A nanobody against an Exo70 family protein

The starting design was a nanobody that rested its CDR3 loop against helices of its target, an exocyst subunit of the Exo70 family from the IRL clade.

Target sequence: MNYQRNSWNKVLEFMKLDNNASMQPNEEANSMKDKLKSFNKLFGKICRVQSSWFIVDKHLKREIITSIVKLLLPAYAKFIRRFQRVLQFGKNADKYIKYEMEDIATGLDDLFQGSSKSD

Starting nanobody: QVQLVESGGGLVQAGDSLRLSCAASGRTSSLKYMAWFRQAPGKEREFVAAINLSDGSTYYADSVRGRFTISKDNAKNTVNLRMNSLKSEDTAIYYCAALSFRLKTLPYFIYAAEYWGQGTQVTVSS

Computed backbone of the complex, before any changes:
């Protein structure tokens, strides 16, 4: 459980919003692009790895997934809303946004199923 | 970009009925789900009912199934909660919430909800 929390803490850290008042608009945009690229790689990797893991205890599995969902879904939504505003919505933002909210939720729901999704 | 305004709350007696409404305004065409939550004093906000805006499917918490009915008015972008056979346990602030994306696991709704109303108080006296 502690090792699980460490993996997802790193994912969550990429989604934290900076409150630096002195950051220039292009610096903020570049910082958020870098964070989102890192998020996309790590979220994808953890989901691939942990979807192949199997947890027999249904209650434990749901508790673990819920604890991640509770933190990640609101953080990701907040980050993406800010990102779209900073990049002036739509034009350049879409090429950096790999996951829709539904994709995030589905990825988390598929953790610990003991399966391959490549079928 | 979406605003939700609840109405219809009030003080009623046990056994009474009450109808709540949630009006959505702004960029409402992207909304996929609307739902009602409630929060009693000292408790966590809990799910009450949800409706899929595209196909009309409805979902209810066990505590309200058979007593409450969620419905939509397509012409007015309004979702209603008809609450029958009210009990003192139904006393809470009722919140409207909405999502602009599909969600396979509806229990995650409270963590994923993008838009929330200010809430309307429902008080059921015995």

Residues are numbered sequentially along each chain, not by an antibody scheme. The binder's F101 lay against target M101, and its Y111 against target V69 and K70. Its Y108 covered target V69, L73 and D109, hydrogen-bonding to the last. Every structure and change in binding here was computed, and none was checked by measurement.

1. Per the model, F101→K with Y111→L moved binding downward from the starting design. The binder's rings had met target M101, V69 and K70, and without them the variant could not be placed reliably. Either mutation might have been responsible.

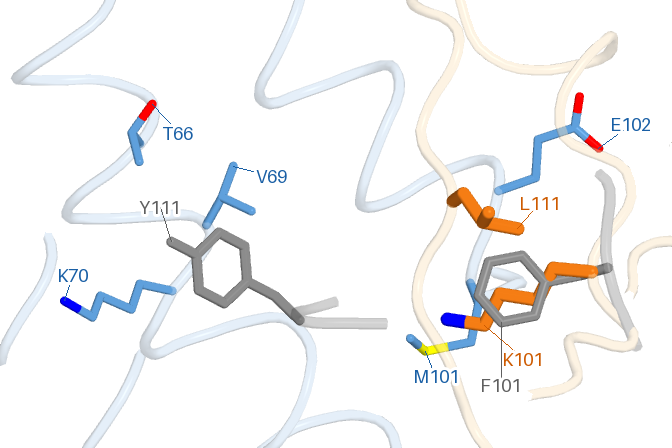
F101→K and Y111→L, laid onto the earlier pose near target V69, K70 and M101, with old side chains gray, new ones orange and target residues blue. The close-ups each come from a single predicted structure, whose polar contacts are dashed; the text follows the consensus of the predictions, so the two can differ.

2. Y111→L alone left the predicted hold on the target looser. Again the placement was uncertain. Leucine probably could not replace the broad face that tyrosine offered to target V69 and K70.

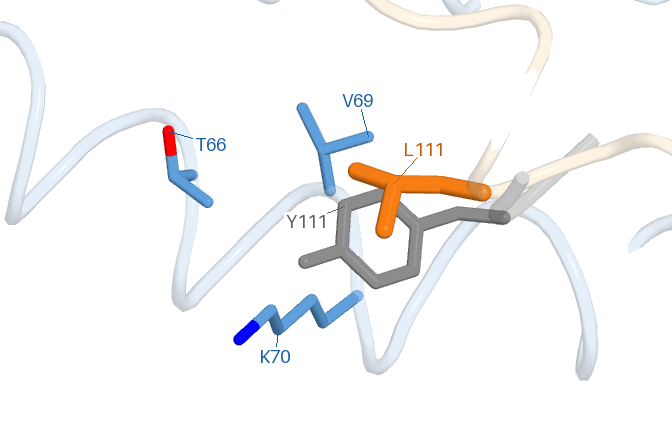
Y111→L beside target T66, V69 and K70.

3. Applied to the running best, T105→R strongly favored predicted binding, and it was carried forward. Threonine had only grazed target D109. Arginine formed salt bridges with target E102 and D109, lay along A105 and T106, and hydrogen-bonded to T106. Its reach and positive charge seemed well matched to this acidic stretch.

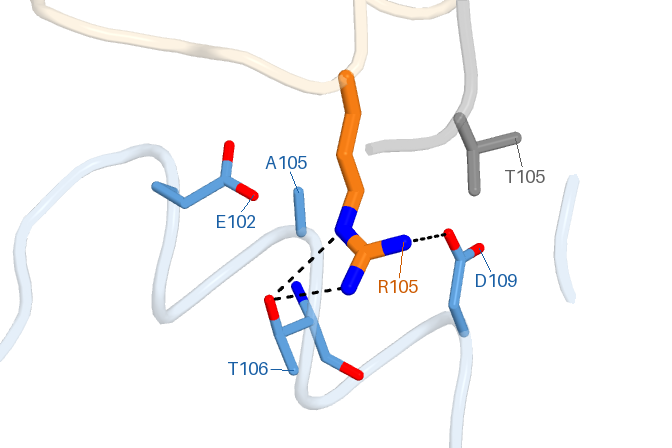
T105→R with target E102, A105, T106 and D109.

4. With E114→D and Y115→D, modelled binding rose, and both were kept. The shorter acid at 114 retained the salt bridge to target R81 and also nestled against it, while position 115 gave up its hydrogen bond to R81. Elsewhere, the binder's Y111 reached target P74 and its A112 reached target M101. Extra negative charge near R81 may have helped, though neither mutation could be credited separately.

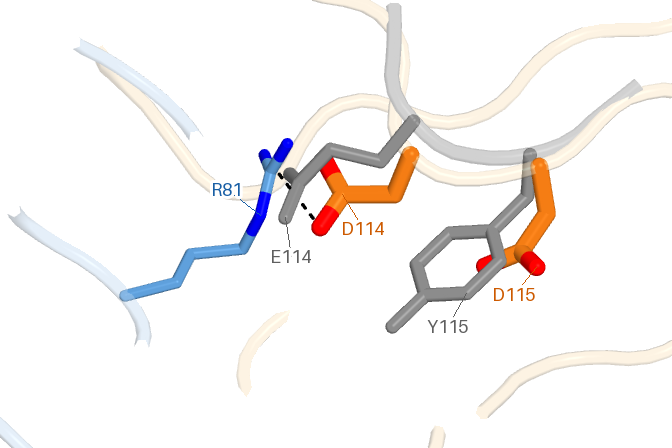
E114→D and Y115→D near target R81.

5. Y108→I with Y111→L left the predicted hold far looser. Between them, these binder tyrosines had covered target V69, K70, L73, P74, A105 and D109. With smaller aliphatic side chains, no dependable pose emerged, plausibly because too much of that cover was gone.

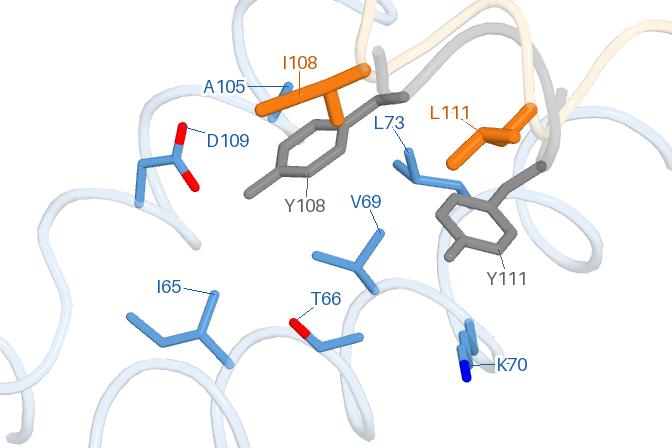
Y108→I and Y111→L, laid onto the earlier pose near target V69, K70, L73 and D109.

6. F109→M was about neutral for predicted binding, and the running best stood. Neither side chain at this binder position made lasting contact with the target, which probably explained the tolerance. A new contact between binder L103 and target E102 brought no clear benefit.

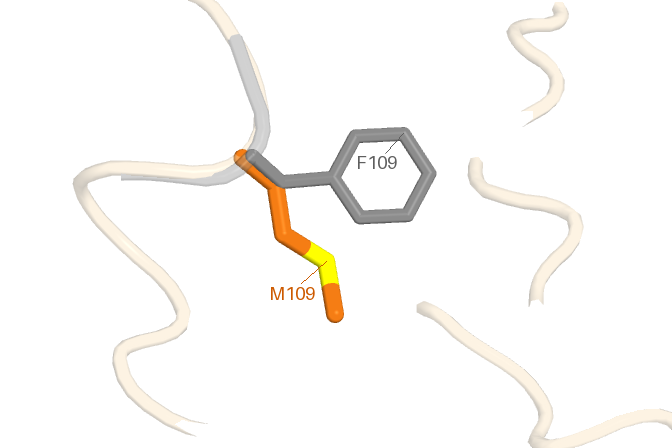
F109→M, with no target residue close enough to be drawn.

7. Per the model, Y108→W with D114→E moved binding downward. Tryptophan additionally reached target I65 and L108 but lost the hydrogen bond to target D109, while E114 kept the salt bridge to target R81. Binder R105 lost a backbone hydrogen bond to target E102, and binder Y111 left target P74. The larger ring may have unsettled its neighbors.

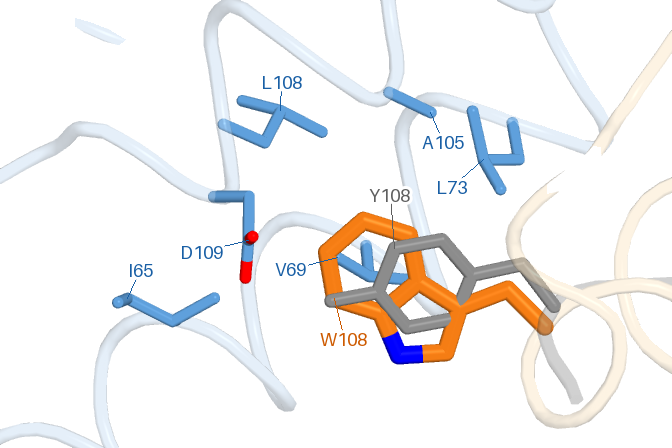
Y108→W among target I65, V69, L73, L108 and D109.

8. L103→P with Y108→W left the computed hold much looser. The binder's leucine had rested on target M101, and the variant had no trustworthy pose. Proline restricts the backbone and tryptophan adds bulk, but their effects could not be separated.

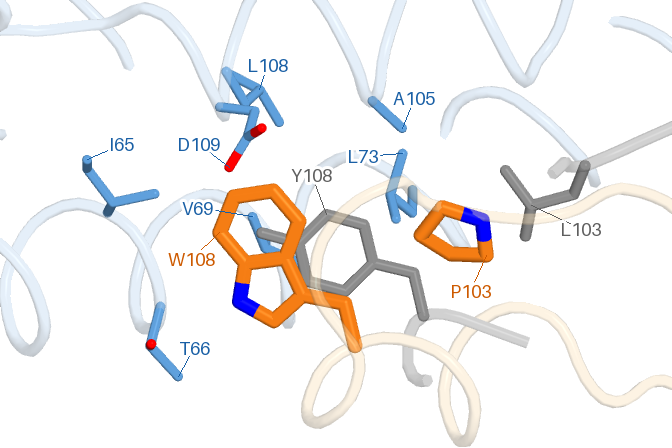
L103→P and Y108→W, with target V69, L73, A105 and D109.

9. L103→S strongly disfavored predicted binding. The model could no longer position the binder with confidence. In this design, a small polar serine was apparently a poor substitute for leucine's hydrophobic contact with target M101.

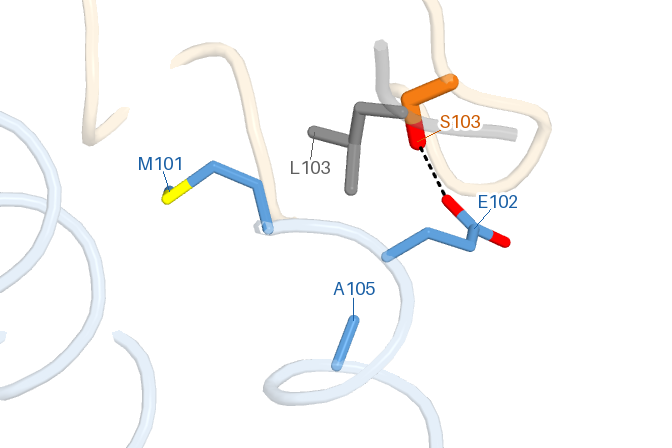
L103→S near target M101, E102 and A105.

10. With F101→M and Y111→D, modelled binding fell sharply. The binder's F101 had sat among target A77, I80, R81 and M101, and its Y111 across target V69, K70, L73 and P74. The pose became uncertain, perhaps from losing both rings or from putting a charge against a largely nonpolar patch.

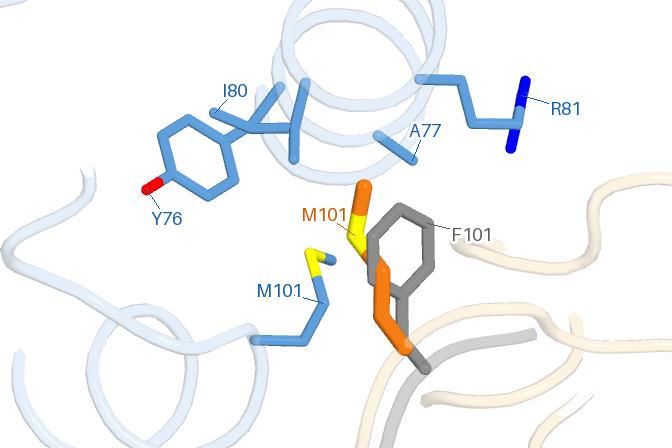
F101→M among target Y76, A77, I80, R81 and M101.

11. Y108→T left the predicted hold far looser, with no reliable placement. Threonine has a hydroxyl too, but it was probably too short to span target V69, L73 and A105 and still reach D109.

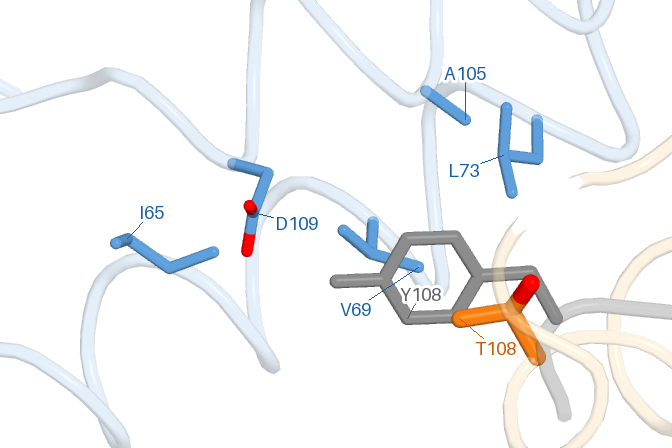
Y108→T near target V69, L73, A105 and D109.

12. Y108→I with D114→Q weighed heavily against predicted binding. The pair removed both the ring that hydrogen-bonded to target D109 and the charge that paired with target R81. No settled pose remained to show which mattered more.

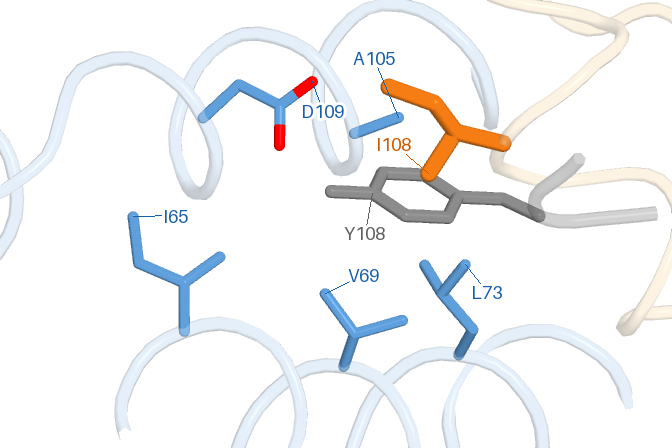
Y108→I, laid onto the earlier pose near target V69, L73 and D109.

13. Per the model, Y108→I with Y111→M moved binding steeply downward, and the pose was again unresolved. Flexible methionine did no evident better than leucine had in this pairing, suggesting that hydrophobicity alone was not enough over target V69 and L73.

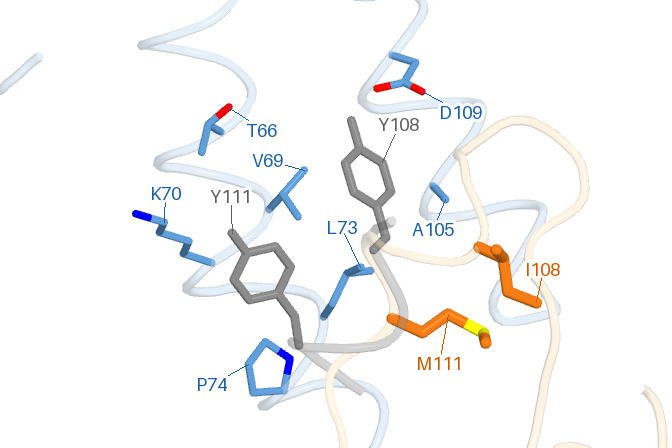
Y108→I and Y111→M, laid onto the earlier pose near target V69, K70, L73 and P74.

14. S100→Y with D114→E left the predicted hold tighter, and this variant became the running best. Serine had hardly brushed target R81, whereas tyrosine lay against it. The restored glutamate kept its salt bridge to R81 and also reached target A77. Binder R105 lost its backbone hydrogen bond to target E102, and binder A112 left target M101. Closer enclosure of R81 may have outweighed those losses, though the credit could not be divided.

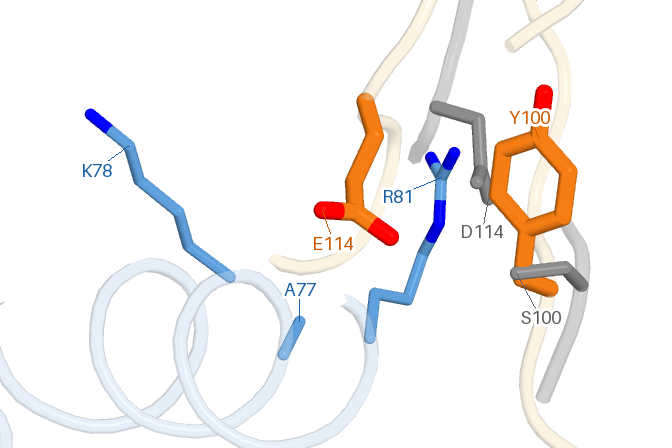
S100→Y and D114→E with target A77, K78 and R81.

15. D115→Y strongly disfavored predicted binding. In the running best, the binder's D115 had come to form its own salt bridge with target R81. The original tyrosine, once restored, merely leaned on that arginine, so charge appeared to matter more than bulk here.

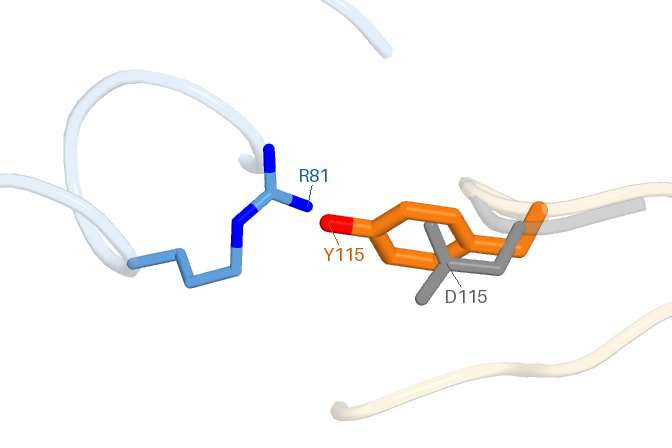
D115→Y beside target R81.

16. With Y108→W and D115→Y, modelled binding dropped sharply. Tryptophan again exchanged the hydrogen bond to target D109 for contacts with target I65 and L108, and position 115 lost hold of target R81. Binder R105 also stopped resting on target T106, and binder E114 on target A77. Since D115→Y alone had been costly, tryptophan's share was unclear.

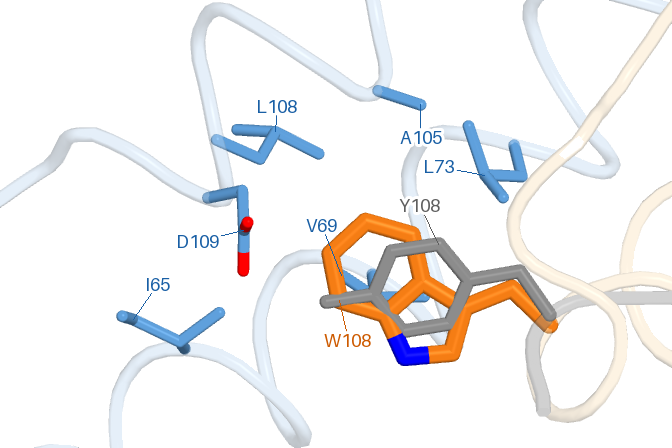
Y108→W among target I65, V69, L73, L108 and D109.

17. L103→P with Y108→W, now on the newer running best, left the predicted hold about as it was, and the pair was not kept. The pose shifted. Proline lost target M101 and E102, while tryptophan gained target I65 and L108 but lost L73 and the hydrogen bond to D109. Binder Y100 left target R81, and binder F101 traded target A77 and I80 for E102. Binder K104 met target A105 and hydrogen-bonded to T106. This reseating may have offset the losses, so the pair's effect seemed to depend on the rest of the loop.

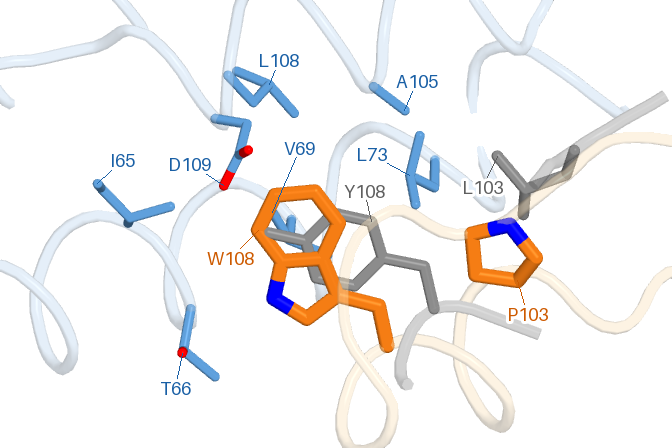
L103→P and Y108→W, with target I65, V69, L108 and D109.

18. Y108→H strongly disfavored predicted binding. Histidine kept the hydrogen bond to target D109 and the contacts with target L73 and A105, but no longer reached V69. The hydrogen bond apparently could not make up for a smaller, more polar ring.

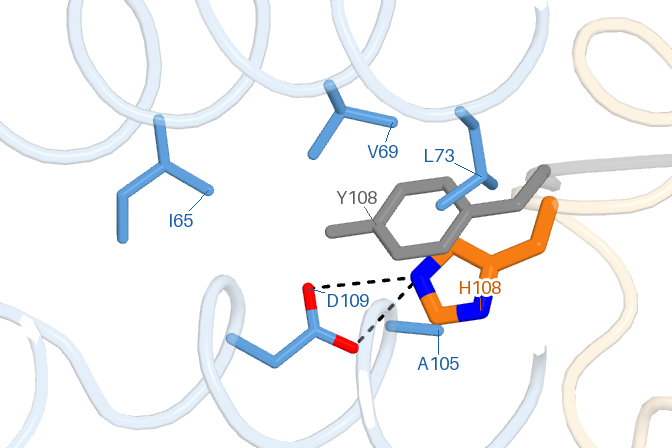
Y108→H near target V69, L73, A105 and D109.

The best design overall was variant 14, which differed from the start by S100→Y, T105→R and Y115→D. It was predicted to bind far better, with a confidently modelled interface.

Final nanobody: QVQLVESGGGLVQAGDSLRLSCAASGRTSSLKYMAWFRQAPGKEREFVAAINLSDGSTYYADSVRGRFTISKDNAKNTVNLRMNSLKSEDTAIYYCAALYFRLKRLPYFIYAAEDWGQGTQVTVSS

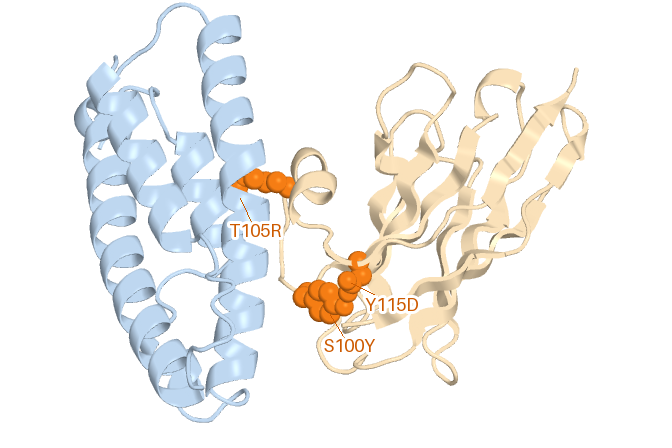
The final complex, target pale blue and binder pale orange, with side chains that differ from the start as orange spheres.

What the predictions favored against this target was a CDR3 with aromatic rings flanked by complementary charges. Binder Y108 and Y111 covered the patch around target V69 and L73, with Y108 also hydrogen-bonding to target D109. Binder F101 and L103 supplied hydrophobic contact around target M101. On one side, a long, positive arginine at binder 105 bridged target E102 and D109. On the other, target R81 was best met by acids at binder 114 and 115, alongside a tyrosine at 100.

The predictions argued against smaller side chains at binder 108 or 111, serine at 103, and giving up the charge at 115. No variant that replaced F101 or carried tryptophan at 108 came out ahead, although those mutations were never tried alone. Binder position 109 tolerated methionine, and one possible repulsion, between the binder's CDR1 residue R27 and target R85, remained untested.